# Fitting a minibinder to a KGK family protein

How does one small protein cover oily side chains while also satisfying the polar edge of a β-strand? This site on a KGK family protein from Planktothrix presents both. Nonpolar groups need close packing, while backbone amides and carbonyls need hydrogen-bond partners to replace any water they give up.

The target sequence is: MSELFVKLEQDDDIVMLGKDTFTVSRLKELVDENMKSKLFAYNNVIANTNFAVVDFLCRNLKITDKSIELNLEEFRLVFPLDGIDCQLLKLESRYWISGKIRFQVNADYKRDDLNTRKKIVNIELEFAPDEIISNETQEQKNANSNENLDEIRAKLNQINAL

The starting binder, 89 residues long, is: SNKTPEEIKAEIIELIFDVFDELMAAVAAAGFDENKKQAAINEAVQILKDRAQGRMSDEDLQRVKNMYQITVDFIAEFGGNGYLELIPN

Predicted structure:
């Protein structure tokens, strides 16, 4: 339920998940490999056919007499929705920031100009810090929500400048 | 009002995506409960059937159910704690 997930833009920042540490770029790479293995795996979920999951999620769905046709060539997956506990060490910073991390997968299977299907999977990491929410949990003043948002953004900018 | 066949098709397509979004919310709420996920799929198909008001055959409804099912099964690979958005053209 956090609204403060922000994209991690620096590939050299470090994420600690439990006792394991990763650069942002390495973690993206591992998720990308795992996602592609699942998307391109062949699955016999519908009896009488073998297909790759990505082909089914992204292919045209044709309904009776072909008068209704869905063109599903793109999807976005976010997981886990609530994030995973982690610590983030930004390259410019000298201390760990506690928070939650989650993954966004954008898949694009549209045909390109050469009529070849794109098989593009882009991974983004999103982070929501715990401490900023805790320090700014002043729920006694819900009428100043816009002012609170601007103040939160300013604190996030100060943290990013470290 | 007098609707063309193309307008009717567009309404059915919109219903399929509207109900899909409702299904995704129900699946997220079900968490790891596979019985609740299956119930959500069956409910979504029934809602679609009701809203389509006889404009979708049982065969069409089954094809949409298969699409809903494969999507839910794919999300379950990530512990049932994900959200998937299909992006129509």
């Amino acid at each position: 339920m956090s609204e403060l997930f922000v994209k991690l833009e620096q590939d050299d920042d470090i994420v600690m998940l439990g006792k394991d540490t990763f650069t942002v770029s390495r973690l993206k790479e591992l998720v990308d490999e795992n996602m592609k293995s699942k998307l391109f795996a062949y699955n016999n979920v519908i009896a009488n056919t073998n297909f790759a999951v990505v082909d089914f999620l992204c292919r045209n769905l044709k309904i009776t007499d072909k008068s209704i046709e869905l063109n599903l060539e793109e999807f976005r997956l976010v997981f886990p929705l609530d994030g995973i506990d982690c610590q983030l060490l930004k390259l410019e910073s000298r201390y760990w920031i506690s928070g939650k991390i989650r993954f966004q997968v954008n898949a694009d299977y549209k045909r390109d100009d050469l009529n070849t299907r794109k098989k593009i999977v882009n991974i983004e990491l999103e982070f929501a810090p715990d401490e900023i929410i805790s320090n700014e949990t002043q729920e006694q003043k819900n009428a100043n929500s816009n002012e609170n948002l601007d103040e939160i953004r300013a604190k996030l900018n100060q943290i990013n400048a470290l | 009002s007098n609707k063309t066949p193309e307008e009717i098709k567009a309404e059915i397509i919109e219903l399929i995506f509207d109900v899909f979004d409702e299904l995704m919310a129900a699946v997220a709420a079900a968490g790891f409960d596979e019985n609740k996920k299956q119930a959500a799929i069956n409910e979504a198909v029934q809602i679609l059937k009701d809203r389509a008001q006889g404009r979708m055959s049982d065969e069409d409804l089954q094809r949409v159910k298969n699409m809903y099912q494969i999507t839910v099964d794919f999300i379950a690979e990530f512990g049932g704690n994900g959200y998937l958005e299909l992006i129509p053209n």

All structures and binding outcomes here are computer predictions, with designs judged by a model's score for the interface.

At the start, the binder's first helix lies against target Ile68, Leu70 and Leu72. Its third helix covers a largely hydrophobic surface that includes target Met35, Leu39, Phe56 and Phe79, and its C-terminal strand pairs with target Glu74, Arg76 and Val78. Each variant is made from, and compared with, the best design so far, called the template.

## The helices and the paired strand

What happens with asparagine in place of Phe78, on the binder's third helix? The variant is predicted to bind more weakly, and the template stays. The phenylalanine ring nestles among target Met35, Lys38, Leu77 and Phe79, whereas the asparagine variant cannot be placed reliably on the target. A short polar amide probably fills this greasy space poorly.

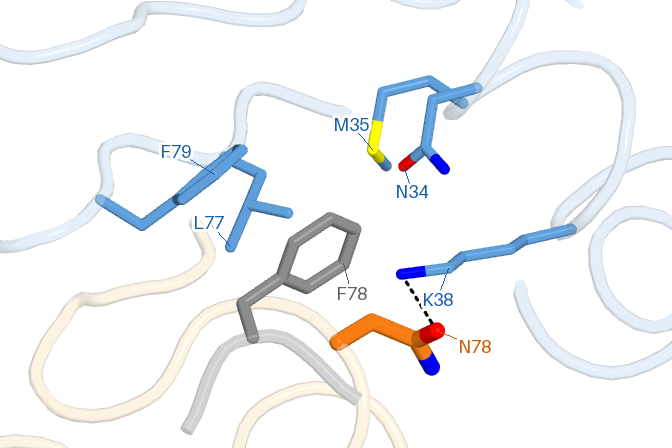
Asparagine (orange, new) in place of binder Phe78 (gray, old), with target Met35, Lys38, Leu77 and Phe79 in blue. Here and below, any dashes link polar atoms that lie close in one sampled model; the text follows the consensus of the predictions, so the two can differ.

How does the binder's strand take tyrosine in place of Glu85? Predicted binding is about the same, so the swap is not kept. The backbone hydrogen bond to target Arg76 survives, and the salt bridge to that arginine gives way to packing against it. Elsewhere, binder Ile70 loses touch with target Ile46. Aromatic rings often sit well against arginine, so one interaction may offset the other.

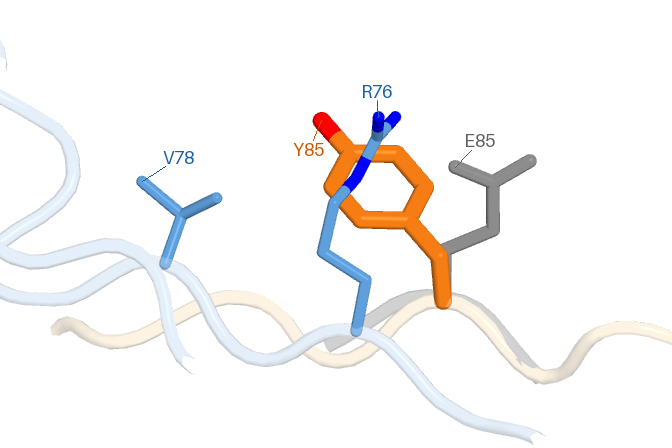
Tyrosine in place of binder Glu85, beside target Arg76 and Val78.

And proline in place of Asp21, in the binder's first helix? The variant is level with the template by the score and is set aside. Neither residue holds a lasting contact with the target. Binder Phe17 and Leu86 pick up target Leu70 and Leu72, respectively, while binder Ile70 again leaves target Ile46. Proline usually strains a helix, but no net cost shows here.

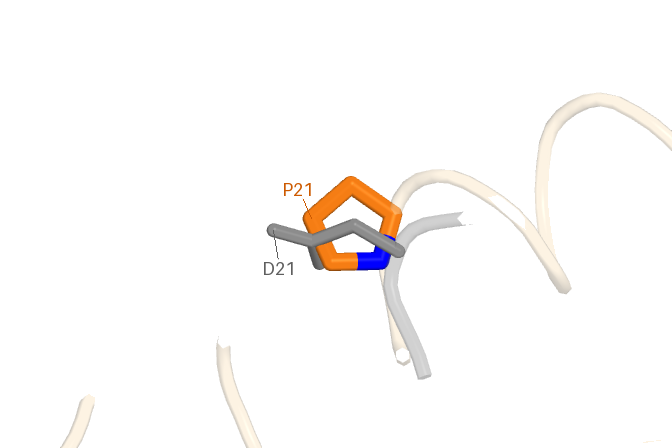
Proline in place of binder Asp21, with no target residue near enough to draw.

What does leucine in place of Ile70 do on the binder's third helix? Predicted binding hardly moves, and isoleucine stays. Isoleucine touches target Ile46 and Phe56, while its differently branched isomer keeps only Phe56. Binder Met67 gains target Leu72, but other contacts lapse, including that of binder Phe78 with target Leu77.

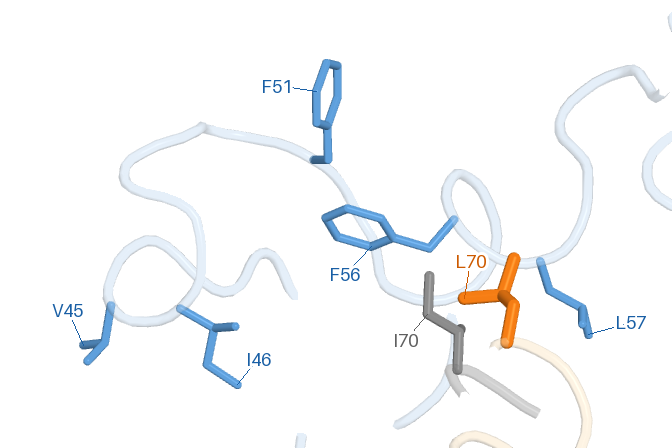
Leucine in place of binder Ile70, near target Ile46, Phe51 and Phe56.

What about methionine in place of the binder's Ile70? This variant is also comparable by the score, leaving the template unchanged. The flexible, nonpolar chain rests on target Phe56 without engaging Ile46, and binder Tyr83 parts from target Leu81. Neither lost contact seems to matter much in this pose.

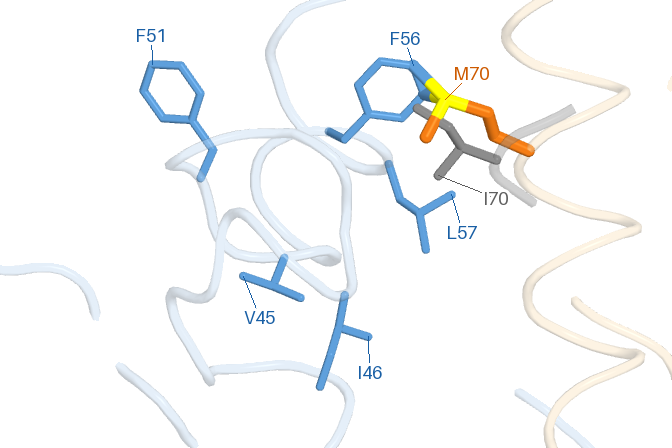
Methionine in place of binder Ile70, near target Val45, Ile46 and Phe56.

## The tail and the third helix

How does threonine in place of Asn89, at the binder's C-terminus, fare? It is predicted to bind about as tightly and is not adopted. Asparagine lies against target Asn71 and hydrogen-bonds to its backbone and to target Glu73. Threonine instead links to Asn71 backbone to backbone. Farther off, binder Lys9 releases target Ser67 and binder Phe17 gains target Leu70, with no evident net effect.

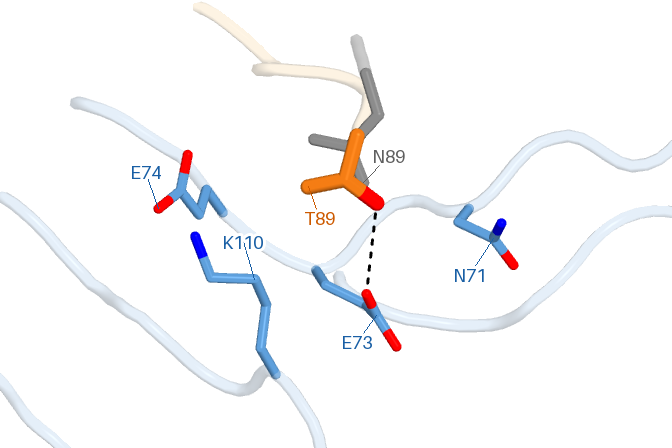
Threonine in place of binder Asn89, with target Asn71, Glu73, Glu74 and Lys110.

And serine in place of the binder's Asn89? The score is again much the same, so asparagine remains. Serine hydrogen-bonds to both the backbone and the side chain of target Asn71 but gives up target Glu73. The tail appears to accept various small polar residues, each finding its own arrangement.

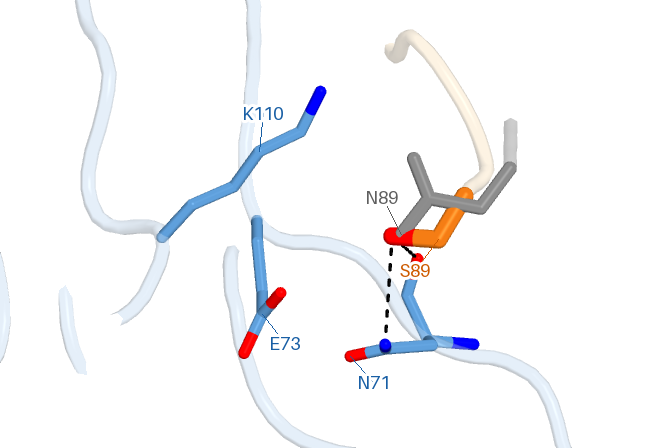
Serine in place of binder Asn89, with target Asn71, Glu73 and Lys110.

Back on the binder's third helix, what follows from glutamine in place of Ile70? Predicted binding is essentially unchanged, as is the template. The polar side chain loses target Ile46 and only grazes target Phe56. Since leucine, methionine and glutamine all match isoleucine, packing at this position probably contributes little.

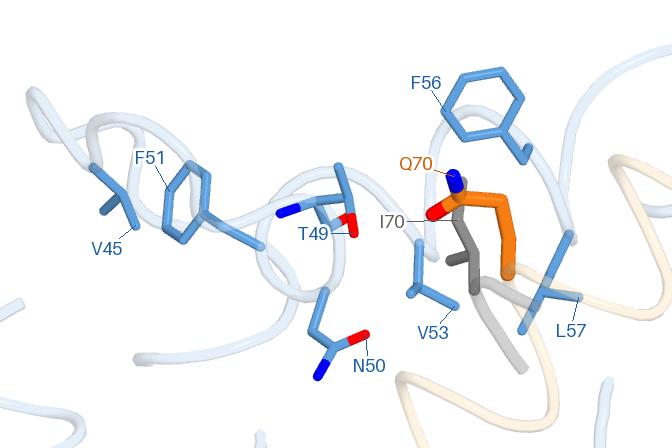
Glutamine in place of binder Ile70, near target Val45, Phe51 and Phe56.

What of tryptophan in place of Asn81, at the end of that binder helix? The variant is inferior by the score and is dropped. Asparagine makes a main-chain hydrogen bond with target Leu81, but with tryptophan the model finds no trustworthy arrangement of the complex. The bulky indole may crowd the junction of helix and strand, or disfavor a backbone turn that asparagine adopts easily.

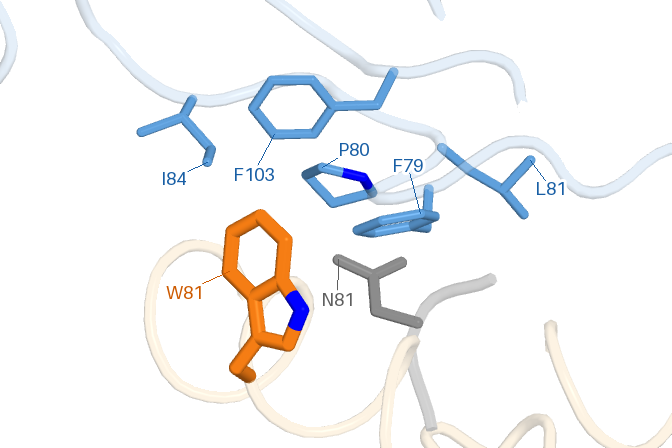
Tryptophan in place of binder Asn81, overlaid on the earlier design's pose, near target Phe79, Pro80 and Leu81.

## The strand edge and the flanking helices

What comes of asparagine in place of Ile87, in the binder's strand? The variant is predicted to bind far more tightly and becomes the template. Isoleucine leans on target Glu74 and Phe75. Asparagine keeps the main-chain pairing with Glu74 and adds side-chain hydrogen bonds to the backbone of target Asn71, Glu73 and Glu74. Binder Pro88 also settles against target Glu74, Phe75 and Arg76, although binder Asn89 loses its bond to target Glu73. An amide can both donate and accept hydrogen bonds, which likely suits this exposed backbone better than a hydrocarbon does.

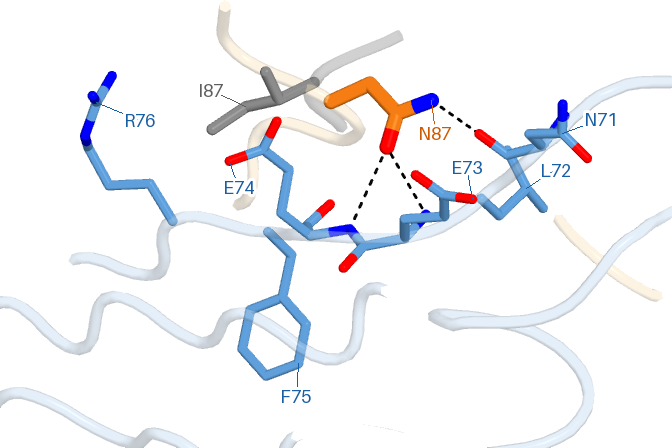
Asparagine in place of binder Ile87, along the target stretch from Asn71 to Arg76.

How does this template respond to leucine in place of Lys9, on the binder's first helix? It is predicted to bind far more weakly, so lysine stays. Lysine lies along target Ser67 and Ile68 and hydrogen-bonds to the Ser67 backbone. Leucine touches target Ile63 and Ile68, but its side chain cannot make that bond. Binder Ile12 and Ile16 also come away from target Ile68 and Leu70, suggesting that lysine helps position the helix.

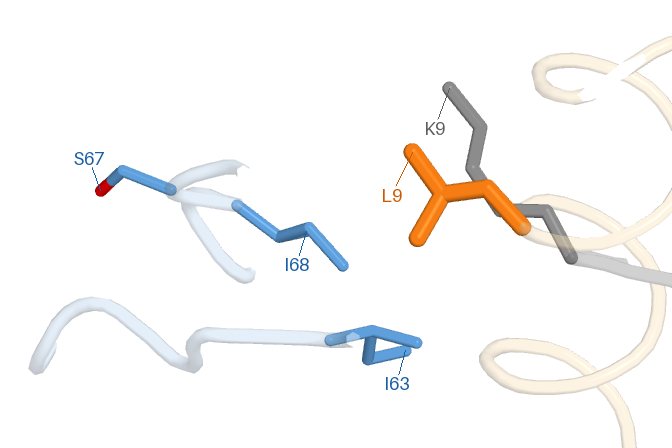
Leucine in place of binder Lys9, with target Ile63, Ser67 and Ile68.

What is the effect of phenylalanine in place of Ala76, on the binder's third helix? The variant is far inferior by the score and is discarded. Neither residue engages the target steadily, yet binder Ile16, Phe17 and Phe74 lose their packing against target Leu70, Leu72 and Phe75, respectively. The effect seems indirect, perhaps because the large ring alters how the helices sit.

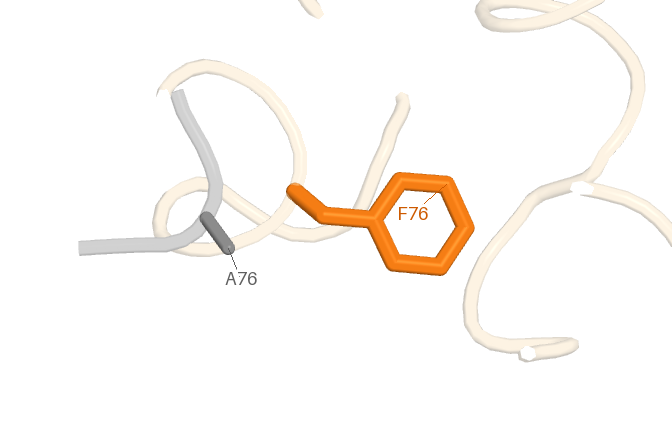
Phenylalanine in place of binder Ala76, with no target residue close enough to show.

And methionine in place of Leu86, in the binder's strand? Predicted binding is much weaker, and the template holds. Leucine only brushes target Leu57, Glu74 and Phe75. Methionine packs against target Leu72, but binder Asn87 loses its side-chain bonds to the backbone of target Asn71, Glu73 and Glu74. The added packing apparently comes at the expense of a more valuable polar network next door.

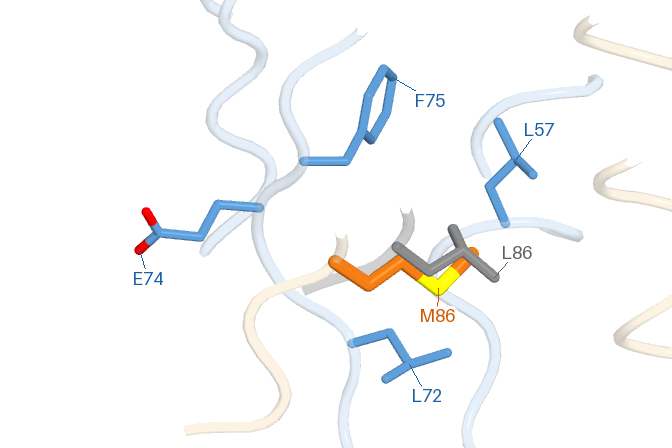
Methionine in place of binder Leu86, among target Leu57, Leu72, Glu74 and Phe75.

## The third helix and the neighboring strand

What happens with tyrosine in place of Phe78, on the binder's third helix? The variant is superior by the score and becomes the template, with Asn87 carried along. The ring still sits among target Met35, Lys38, Leu77 and Phe79, and there is now a hydrogen bond to Lys38. Set beside the asparagine variant at this position, this suggests that polarity helps provided the ring remains.

The pose also shifts. Binder Lys9 leaves target Ser67 and Ile68 to hydrogen-bond with target Thr49 and the backbone of Ala47, and binder Ile13 meets target Ile46. The gain may therefore owe something to this repositioning as well as to the hydroxyl's own bond.

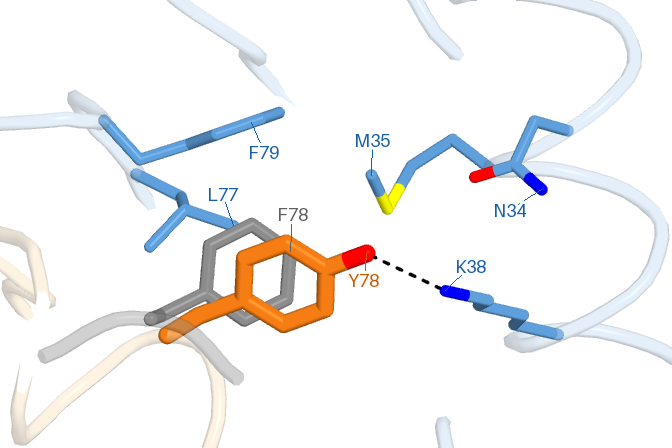
Tyrosine in place of binder Phe78, with the old binder overlaid on the new pose, among target Met35, Lys38, Leu77 and Phe79.

How about glutamate in place of Asp60, early in the same binder helix? The variant is predicted to bind far more weakly and is not kept. Aspartate rests against target Ile46, whereas glutamate meets target Ile63 and Thr64 as the pose moves again. Binder Lys9 loses its bonds to target Ala47 and Thr49, and the first helix returns toward target Ile68 and Leu70. The charge is the same, so the extra methylene may simply fit the template's pose poorly.

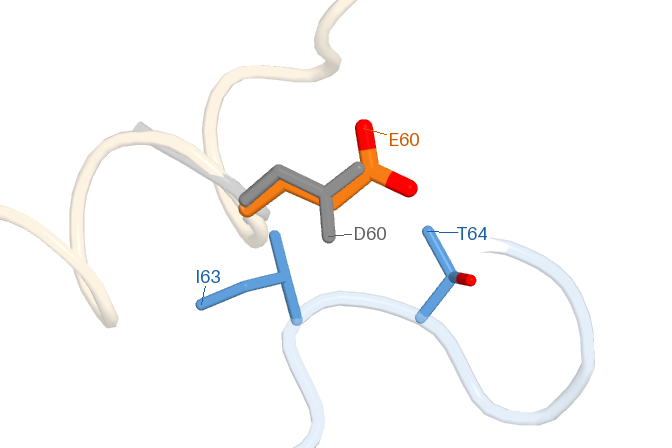
Glutamate in place of binder Asp60, with the old binder overlaid on the new pose, beside target Ile63 and Thr64.

What does methionine in place of the binder's Leu86 do now that Tyr78 is present? It is again far inferior by the score, and leucine stays. In this template leucine presses against target Phe75, while the methionine variant yields no dependable placement. The same result on two templates suggests that leucine's compact, branched shape matters beyond its hydrophobicity.

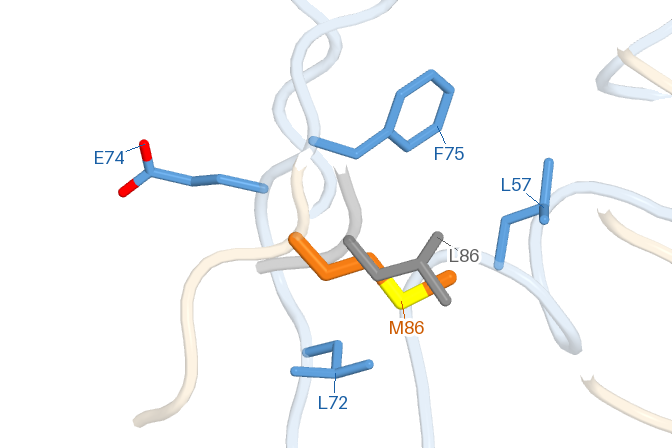
Methionine in place of binder Leu86, with target Leu57, Leu72, Glu74 and Phe75.

What about aspartate in place of Ala76, on the binder's third helix? The variant is predicted to bind more tightly and becomes the template. Neither residue has a stable partner on the target. Elsewhere, binder Asp18 loses a salt bridge to target Arg59 and binder Met67 leaves target Asn43, so the contacts do not explain the gain. A small charged group may suit this spot better than alanine or the bulky phenylalanine, but that is conjecture.

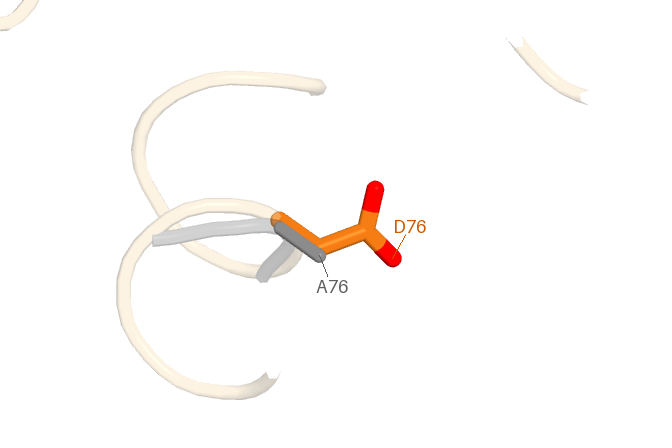
Aspartate in place of binder Ala76, with no target residue within drawing range.

## The whole interface

The best design has aspartate in place of Ala76, tyrosine in place of Phe78 and asparagine in place of Ile87. It is predicted to bind far more tightly than the starting binder, and its interface is modelled with confidence.

Its sequence is: SNKTPEEIKAEIIELIFDVFDELMAAVAAAGFDENKKQAAINEAVQILKDRAQGRMSDEDLQRVKNMYQITVDFIDEYGGNGYLELNPN

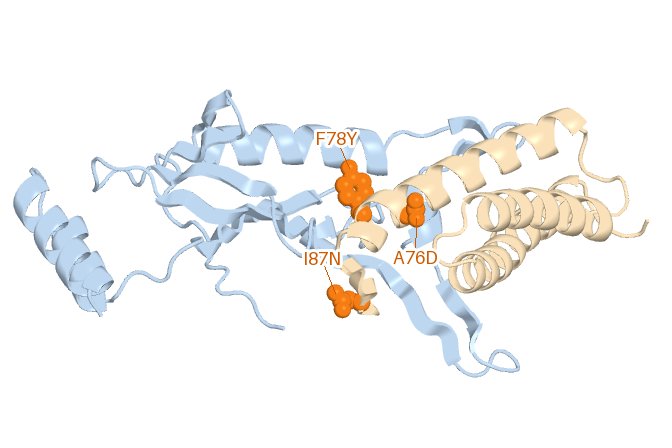
The final complex, with the target pale blue, the binder pale orange and the side chains that differ from the start as orange spheres.

The predictions favor aromatic rings on the third helix. Binder Phe74 covers target Met35, Leu39, Val53 and Leu57, while binder Tyr78 packs nearby and bonds to target Lys38, which also forms a salt bridge with binder Glu77. Binder Ile16, Phe17, Phe20, Met67, Tyr68 and Thr71 gather around target Phe56, although none of them is varied here. Lysine is preferred at binder position 9 and aspartate at 60. Binder Asp21 now pairs with target Arg59, so its earlier tolerance of proline may no longer hold.

Along the strand edge, the predictions favor backbone pairing from binder Asn81, Tyr83, Glu85 and Asn87, with leucine at 86. Asparagine at 87 brings the largest step in predicted binding, though only its main-chain bond to target Glu74 persists in the final pose. Binder positions 70, 85 and 89 tolerate the swaps tried on the starting design, and aspartate is favored at 76 without steadily touching the target.

The binder swaps that the predictions disfavor are those that remove the ring at 78, add a bulky aromatic at 76 or 81, or put leucine at 9. Even the seemingly conservative glutamate at 60 and methionine at 86 are computed to weaken binding sharply, so side-chain length and shape deserve as much attention as chemical class.